The target is Protein Hit from Paeniglutamicibacter, a member of the histidine triad family. Its site is built mostly from loops, with a helical stretch and a few strand residues, and mixes hydrophobic side chains with polar and charged ones.

Target sequence: MLSFMDDQCVFCEIVSGGAAGHVVASNAHCVAFLDAAPINAGHTLVVPREHVRDIHGLDEVTSAAMFDLARRVANSLRESPLPCDGINLLMSNGKIAAQSVFHAHLHVVPRVENDGFGFVEAAKTGPTADELAATARLLRPGG

Starting design, a helical minibinder of 71 residues: RSLEEKREELKELMKEILASSSGLNPDFDKLFDELAEAAKDVGISEEDFLEFMEKTGNSEFAEDVLERIRR

Predicted starting complex, target first:
């Protein structure tokens, strides 16, 4: 047992082979397994082998490995007989963004026409050019 | 049952509940209800429940679940 948190996390147990999971791919840093409550058949979760809570805990090496594995899964979905007219890559970080398991996981979601999945947006007015410039200044490194 | 046995039972129940609710659009009302029912079935005290939720990394859900336990 490498970590106390690993023993308490359902995704850690799937990654280690300690709990039932339907693994479809892996690399040195990440494992891809099927979502148990899929949007569409083939909906996959890519998770780091190490227990990190969300995107803010990922280092450069693990985040790059995570995206590359998601890319491979997306390609496998497109080449498979499963219906797949498009792909969403989504990550929920924090309860307010609908994260329900606090082990970082990147969703690879195959999409088909009229599958009922979508986003709801409330705001109708967009920012001015000046507001965008001001926002960009707040996000620049160092400043 | 000992506190350790209660914690192990709750751990297994919670893993199942979270795994079934790990989709992209989780039903948090159902999730919190199921977690609260699991905690009640196990018979863990509120103090031990809060410690359990913190140690398992689920402290963000603790207050919502406690409100359901107290109903």
């Amino acid at each position: 047992m490498l970590s106390f948190m690993d023993d308490q996390c359902v995704f850690c147990e799937i990654v280690s082979g300690g709990a039932a999971g339907h693994v479809v791919a892996s690399n040195a840093h990440c494992v891809a397994f099927l979502d148990a409550a899929p949007i569409n058949a083939g909906h996959t979760l890519v998770v780091p082998r190490e227990h990190v809570r969300d995107i803010h805990g990922l280092d450069e090496v693990t985040s790059a490995a995570m995206f590359d594995l998601a890319r491979r899964v997306a390609n496998s979905l497109r080449e498979s007989p499963l219906p797949c007219d498009g792909i969403n890559l989504l990550m929920s970080n924090g309860k307010i963004a609908a994260q329900s398991v606090f082990h970082a996981h990147l969703h690879v979601v195959p999409r088909v026409e009229n599958d009922g999945f979508g986003f709801v947006e409330a705001a109708k007015t967009g920012p001015t050019a000046d507001e965008l410039a001001a926002t960009a200044r707040l996000l620049r490194p160092g400043g | 049952r000992s506190l350790e046995e209660k914690r192990e039972e709750l751990k297994e129940l919670m893993k199942e509940i979270l795994a079934s609710s790990s989709g992209l659009n989780p039903d948090f009302d159902k999730l919190f209800d199921e977690l609260a029912e699991a905690a009640k079935d196990v018979g863990i005290s509120e103090e031990d429940f809060l410690e359990f939720m913190e140690k398992t990394g689920n402290s963000e859900f603790a207050e919502d679940v406690l409100e359901r336990i107290r109903r």

All structures and binding outcomes here are computed, and none has been measured. Each variant is made from the template, the best design so far. The first template is the starting design, which the model cannot place reliably on the target. Residues belong to the binder unless marked as the target's.

All told, the Lys15Glu, Ser22Thr and Leu31Ala variant is predicted to bind more weakly. The replacements lie in helix 1, the following loop and helix 2, respectively. Neither design has a dependable pose, so contacts cannot explain the decline. The template stays.

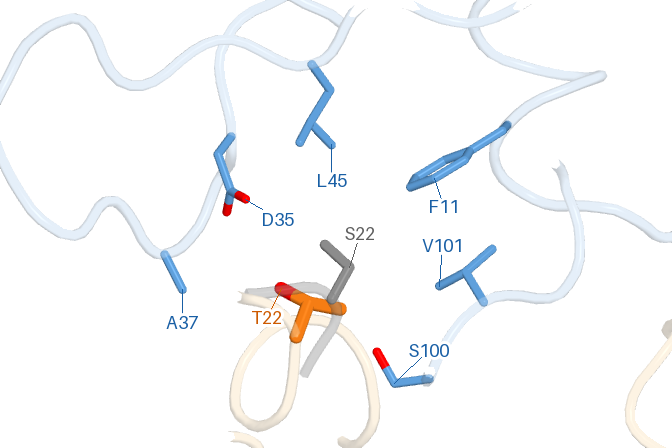
Ser22Thr near target Phe11, Asp35 and Val101, with the old side chain gray, the new one orange and target residues blue. Each close-up shows one of several predicted models, with close polar atoms joined by dashes; a bond that most other predictions lack is treated as absent in the text.

The Ala19Leu and Leu24Pro variant binds better, by the model's estimate. A defined pose emerges: Leu19 in helix 1 rests on target Val10 and Ala36, while Pro24 in the loop nestles among target Ile39, His43, Leu90, His107 and Phe117. Leucine offers more hydrophobic surface and proline may stiffen the loop, though their shares cannot be separated. Both enter the template.

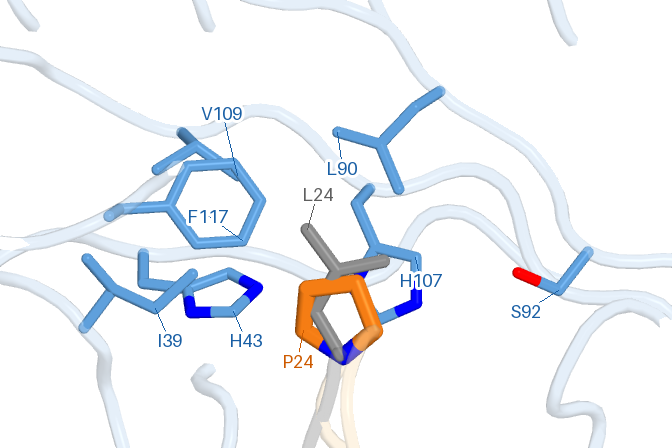
Leu24Pro among target Ile39, His43, Leu90, His107 and Phe117.

For Lys55Arg, Gly57Ser and Ser59Glu, the model expects binding to fall sharply. In the template, Lys55 in helix 3 lies against target Phe4, the backbone of loop residue Gly57 hydrogen-bonds to target Arg53, and Ser59 in helix 4 has no lasting partner. The variant lacks a reliable pose, leaving the cause open, and is dropped.

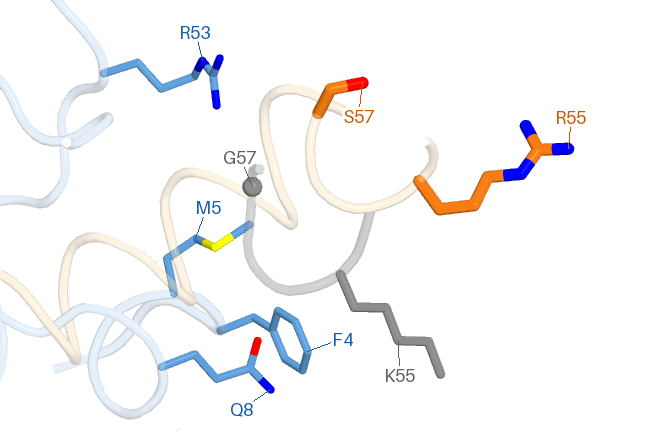
Lys55Arg and Gly57Ser, overlaid on the template's pose, near target Phe4, Gln8 and Arg53.

Overall, the Ser20Trp, Gly57Leu and Glu60Tyr variant is predicted to bind far more weakly. It has no settled placement. Glu60 in helix 4 had formed a salt bridge with target Arg53, which tyrosine cannot replace. Added bulk may also matter at position 57 or at position 20, where serine only grazed target Ala37. The template stands.

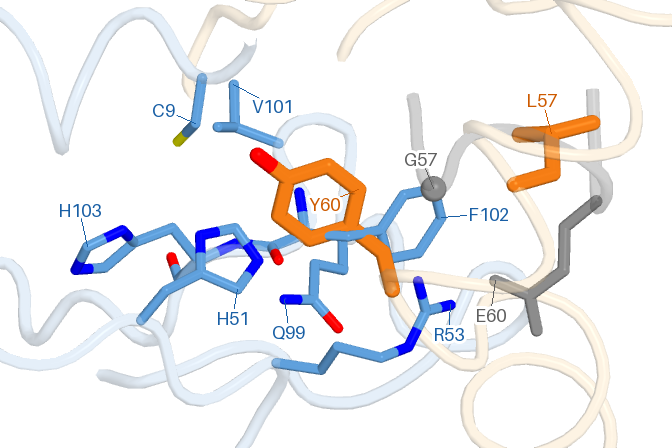
Glu60Tyr and Gly57Leu, overlaid on the template's pose, near target His51, Arg53 and Phe102.

The Lys15Tyr, Ser22Thr and Lys55Arg variant binds about equally in the model. Tyr15 trades lysine's salt bridge with target Glu13 for packing, and its hydrogen bond goes to the backbone of target Gln8 instead of Asp7. Arg55 gains a salt bridge to target Asp7, while Thr22 keeps serine's contacts with target Phe11 and Asp35. Gains and losses may cancel, and nothing is carried forward.

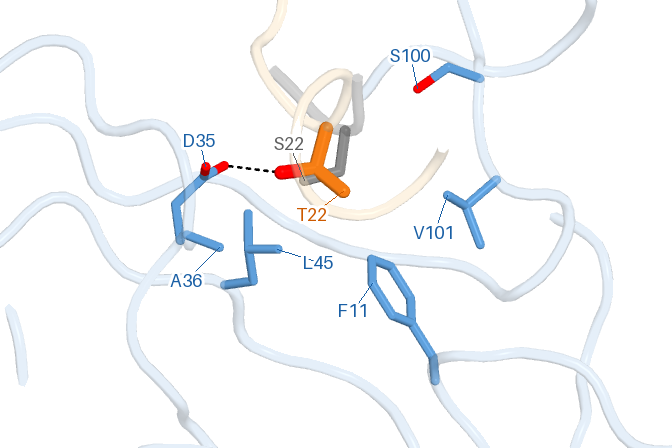
Ser22Thr beside target Phe11, Asp35 and Ala36.

For Pro24Tyr, Thr56His and Phe61Asn, binding is expected to fall. The pose becomes uncertain after three packing residues change: Pro24 in its pocket, Thr56 against target Gln8, and Phe61 against target Lys95, Ser100 and Phe102. Losing any of these fits could be responsible, and the template keeps them all.

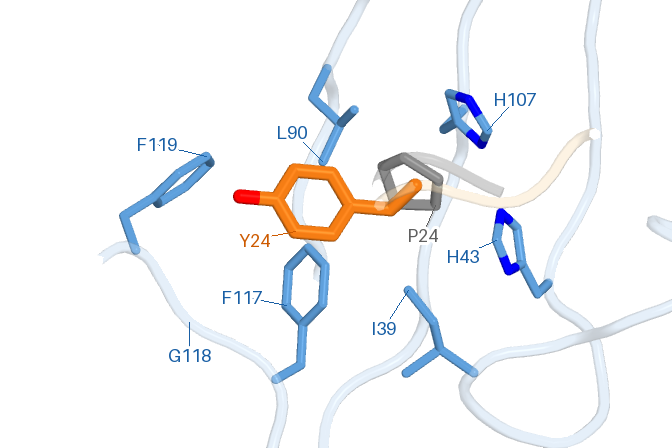
Pro24Tyr among target Ile39, Leu90, His107 and Phe117.

All told, the Ser22Thr and Asn58Gln variant is predicted to bind much as the template does. Asn58 in helix 4 only brushes target Phe102, whereas the longer glutamine hydrogen-bonds to the backbone of target Ser100 and Phe102. Thr22 again mimics serine. Elsewhere, Lys15 loses its contacts with target Asp7 and Gln8, perhaps offsetting the gain. The template is unchanged.

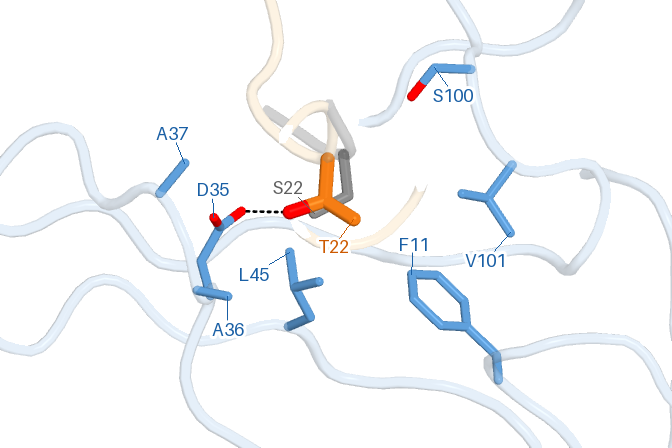
Ser22Thr with target Phe11, Asp35 and Ser100.

The Pro24His and Glu60Phe variant binds far worse, according to the model, and cannot be placed with confidence. Histidine may be too large or polar for proline's pocket, and phenylalanine has no charge to pair with target Arg53. Neither is kept.

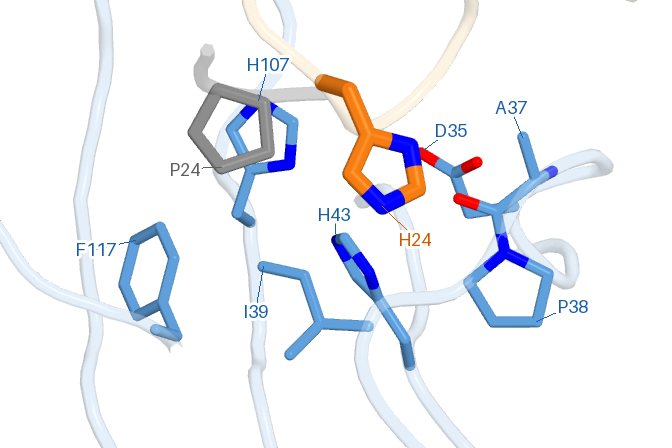
Pro24His, overlaid on the template's pose, near target Ile39, His43, His107 and Phe117.

For Lys15Tyr, Leu50Val and Asn58Gln, the model expects binding to rise. Tyr15 spreads over target Cys9, Val10 and Glu13 and hydrogen-bonds to the backbone of target Gln8, while Gln58 again reaches the target's backbone. Position 50 in helix 3 has no stable target contact before or after. Tyr15 and Gln58 each appeared in a neutral variant, so the gain could reflect their pairing, an indirect effect of Val50 or the absence of Thr22. All three replacements join the template.

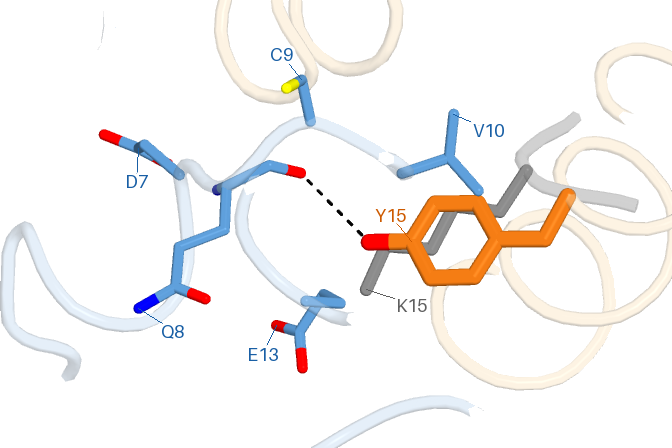
Lys15Tyr near target Gln8, Cys9, Val10 and Glu13.

Overall, the Leu13Arg, Lys55Arg and Gly57Ser variant is predicted to bind more strongly. Where glycine only skimmed target Phe102, Ser57 hydrogen-bonds to target Asp6, and Lys11, Tyr15 and Thr56 now settle against target Gln8. Position 55 remains peripheral, and position 13 in helix 1 stays off the interface. The new bond may help, but Arg55 and Ser57 fared badly alongside Glu59 on the earlier template, so context seems to matter. All three are adopted.

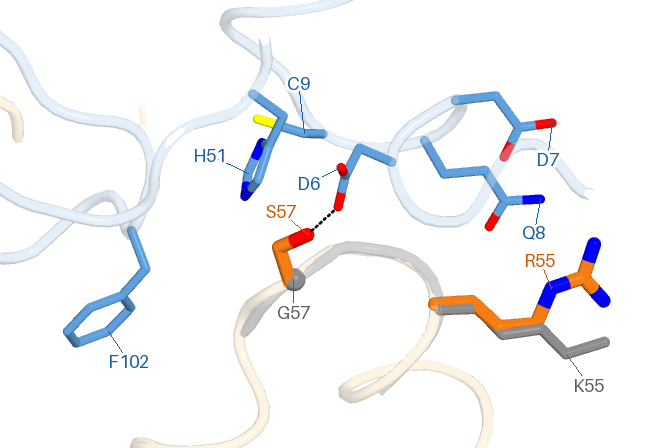
Lys55Arg and Gly57Ser near target Asp6, Gln8 and Cys9.

The Pro26Lys and Ser57Gln variant binds far worse in the model. Loop residue Pro26 had lain against target Ala98 and Ser100, and lysine retains only the latter. Gln57 gives up the bond to target Asp6 to rest on target Cys9 and His51, while Pro24 loses target Ile39. Both positions may need compact side chains. The template stays.

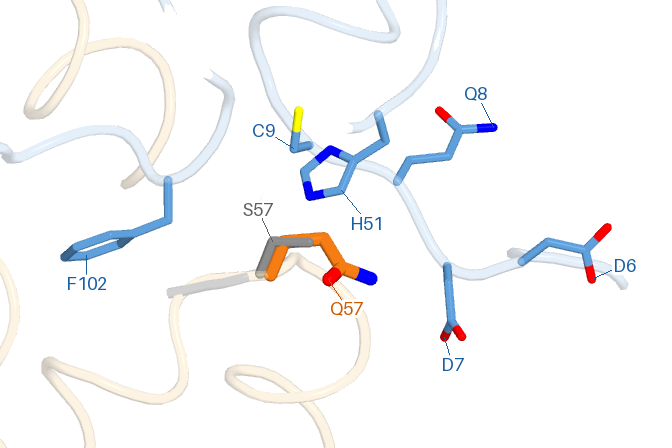
Ser57Gln near target Asp6, Cys9 and His51.

For Arg55Gly, Gln58Leu and Asp64Asn, binding is expected to fall steeply, and no clear pose remains. Leucine cannot make glutamine's hydrogen bonds, asparagine forfeits the salt bridge from Asp64 in helix 4 to target Lys95, and glycine may loosen helix 3. The variant is discarded.

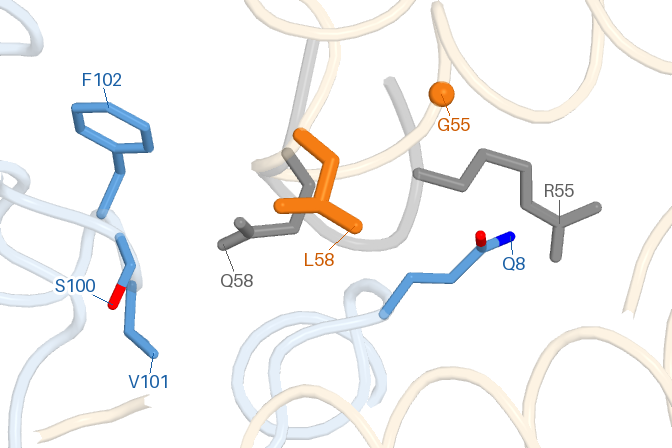
Gln58Leu and Arg55Gly near target Gln8, Ser100 and Phe102.

All told, the Leu18Pro, Arg55Lys and Phe61Tyr variant is predicted to bind far more weakly. Its placement is unreliable. Leu18 and Arg55 made only glancing contacts, but proline could disrupt helix 1, and tyrosine's hydroxyl may not fit where Phe61 met target Lys95, Ser100 and Phe102. None is retained.

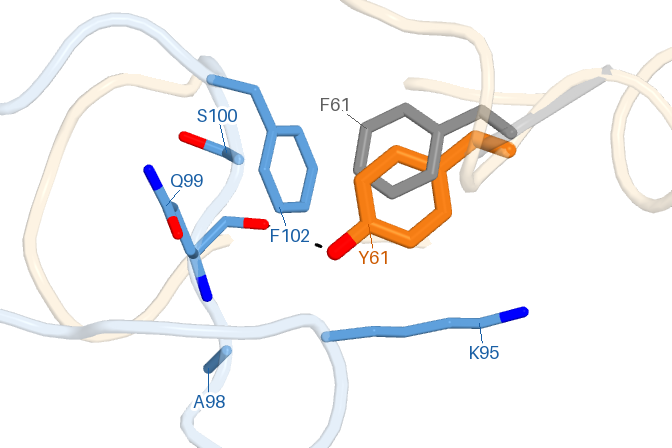
Phe61Tyr beside target Lys95, Ser100 and Phe102.

The Ser22Thr, Thr56Ile and Ser57Gly variant binds worse, by the model's estimate. Thr22 keeps the bond to target Asp35 and adds contact with target Phe11, and Ile56 in helix 3 still meets target Gln8. Glycine, however, loses the bond to target Asp6, a plausible cause, and packing also thins at Lys11, Tyr15 and Pro24. The template stands.

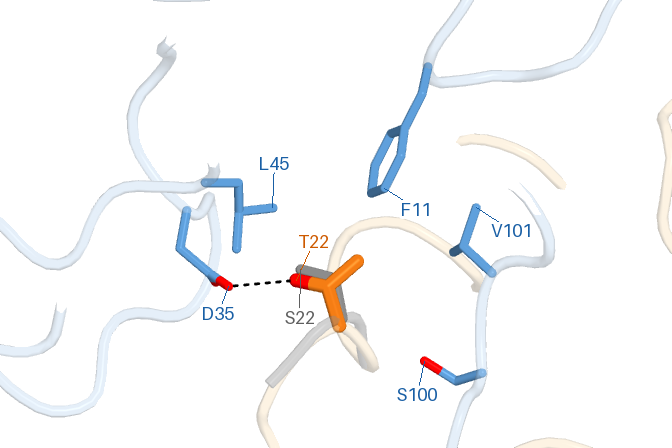
Ser22Thr near target Phe11, Asp35 and Leu45.

For Phe32Tyr, Arg55Gln and Glu60Asn, the model expects binding to fall. Position 32 in helix 2 and position 55 hardly reach the target before or after. Asn60 still lies against target Phe102 but has no salt bridge to target Arg53, which suggests that the charge matters. Nothing is carried forward.

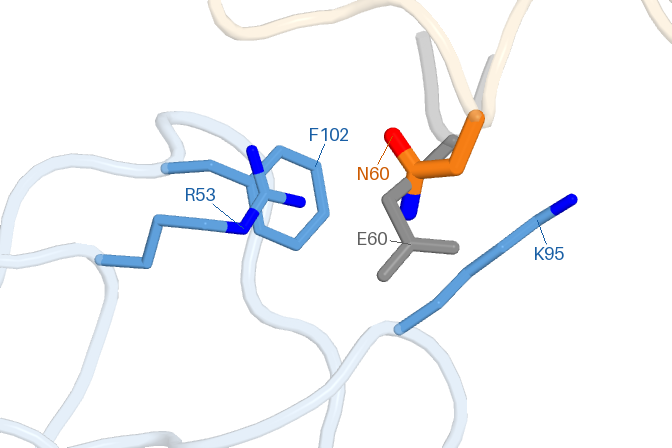
Glu60Asn near target Arg53, Lys95 and Phe102.

Overall, the Leu31Arg and Glu60Pro variant is predicted to bind far more weakly, with no dependable pose. Proline removes the same salt bridge and may distort helix 4. Leu31 only brushed target Ser100, so arginine there might instead disturb the binder's own packing. Both are dropped.

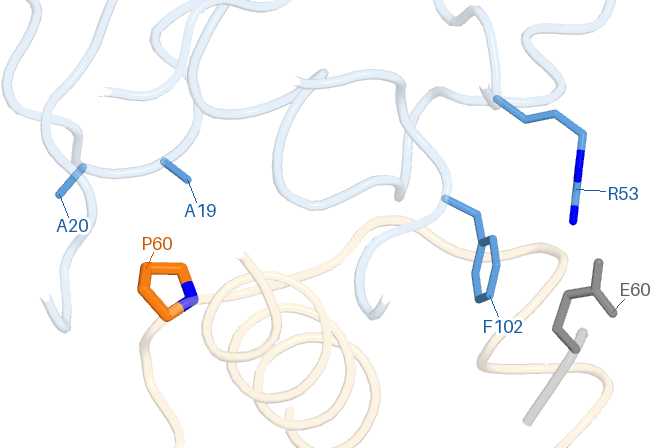
Glu60Pro, overlaid on the template's pose, near target Arg53 and Phe102.

The Tyr15Phe and Ser22Asn variant binds about equally in the model. Phe15 loses the hydrogen bond to target Gln8 but still covers target Cys9, Val10 and Glu13. Asn22 exchanges target Asp35 for hydrogen bonds to target Ser100 and His105 and contact with target Val101. The ring may suffice at position 15, or the changes may offset each other. The template is unchanged.

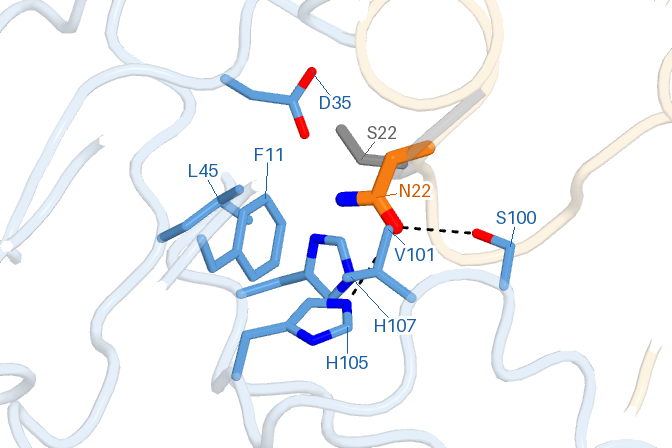
Ser22Asn among target Asp35, Ser100, Val101 and His105.

The best design is this last template, predicted to bind far better than the start and with a confidently modelled interface. It carries Leu13Arg, Lys15Tyr, Ala19Leu, Leu24Pro, Leu50Val, Lys55Arg, Gly57Ser and Asn58Gln.

Final design: RSLEEKREELKERMYEILLSSSGPNPDFDKLFDELAEAAKDVGISEEDFVEFMERTSQSEFAEDVLERIRR

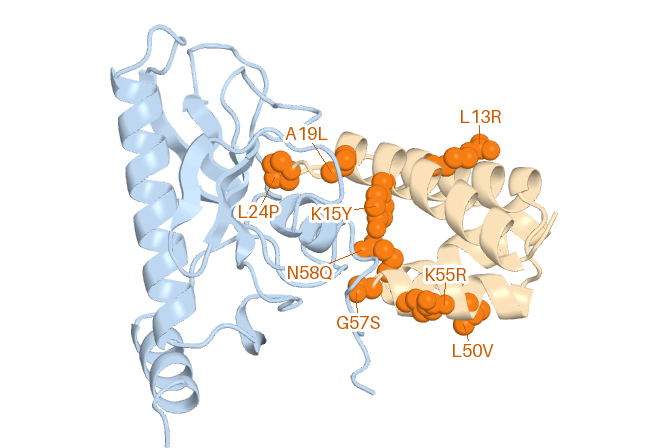
The final complex, with the target pale blue, the binder pale orange and side chains that differ from the start as orange spheres.

The predictions favor a binder with proline at 24 among target Ile39, Leu90, His107 and Phe117, leucine at 19 against target Val10 and Phe11, and an aromatic ring at 15. Pro26, Phe28 and Phe61 cover the target loop around Ser100, and position 22 accepts a small polar side chain. The favored polar links are serine at 57 to target Asp6, glutamine at 58 to the backbone of target Ser100 and Phe102, and acidic residues at 60 and 64 to target Arg53 and Lys95.

The predictions disfavor losing those charges, aromatic side chains at 24, bulky ones at 57 and new prolines in helices. Because replacements always came in groups, each of these preferences is an inference.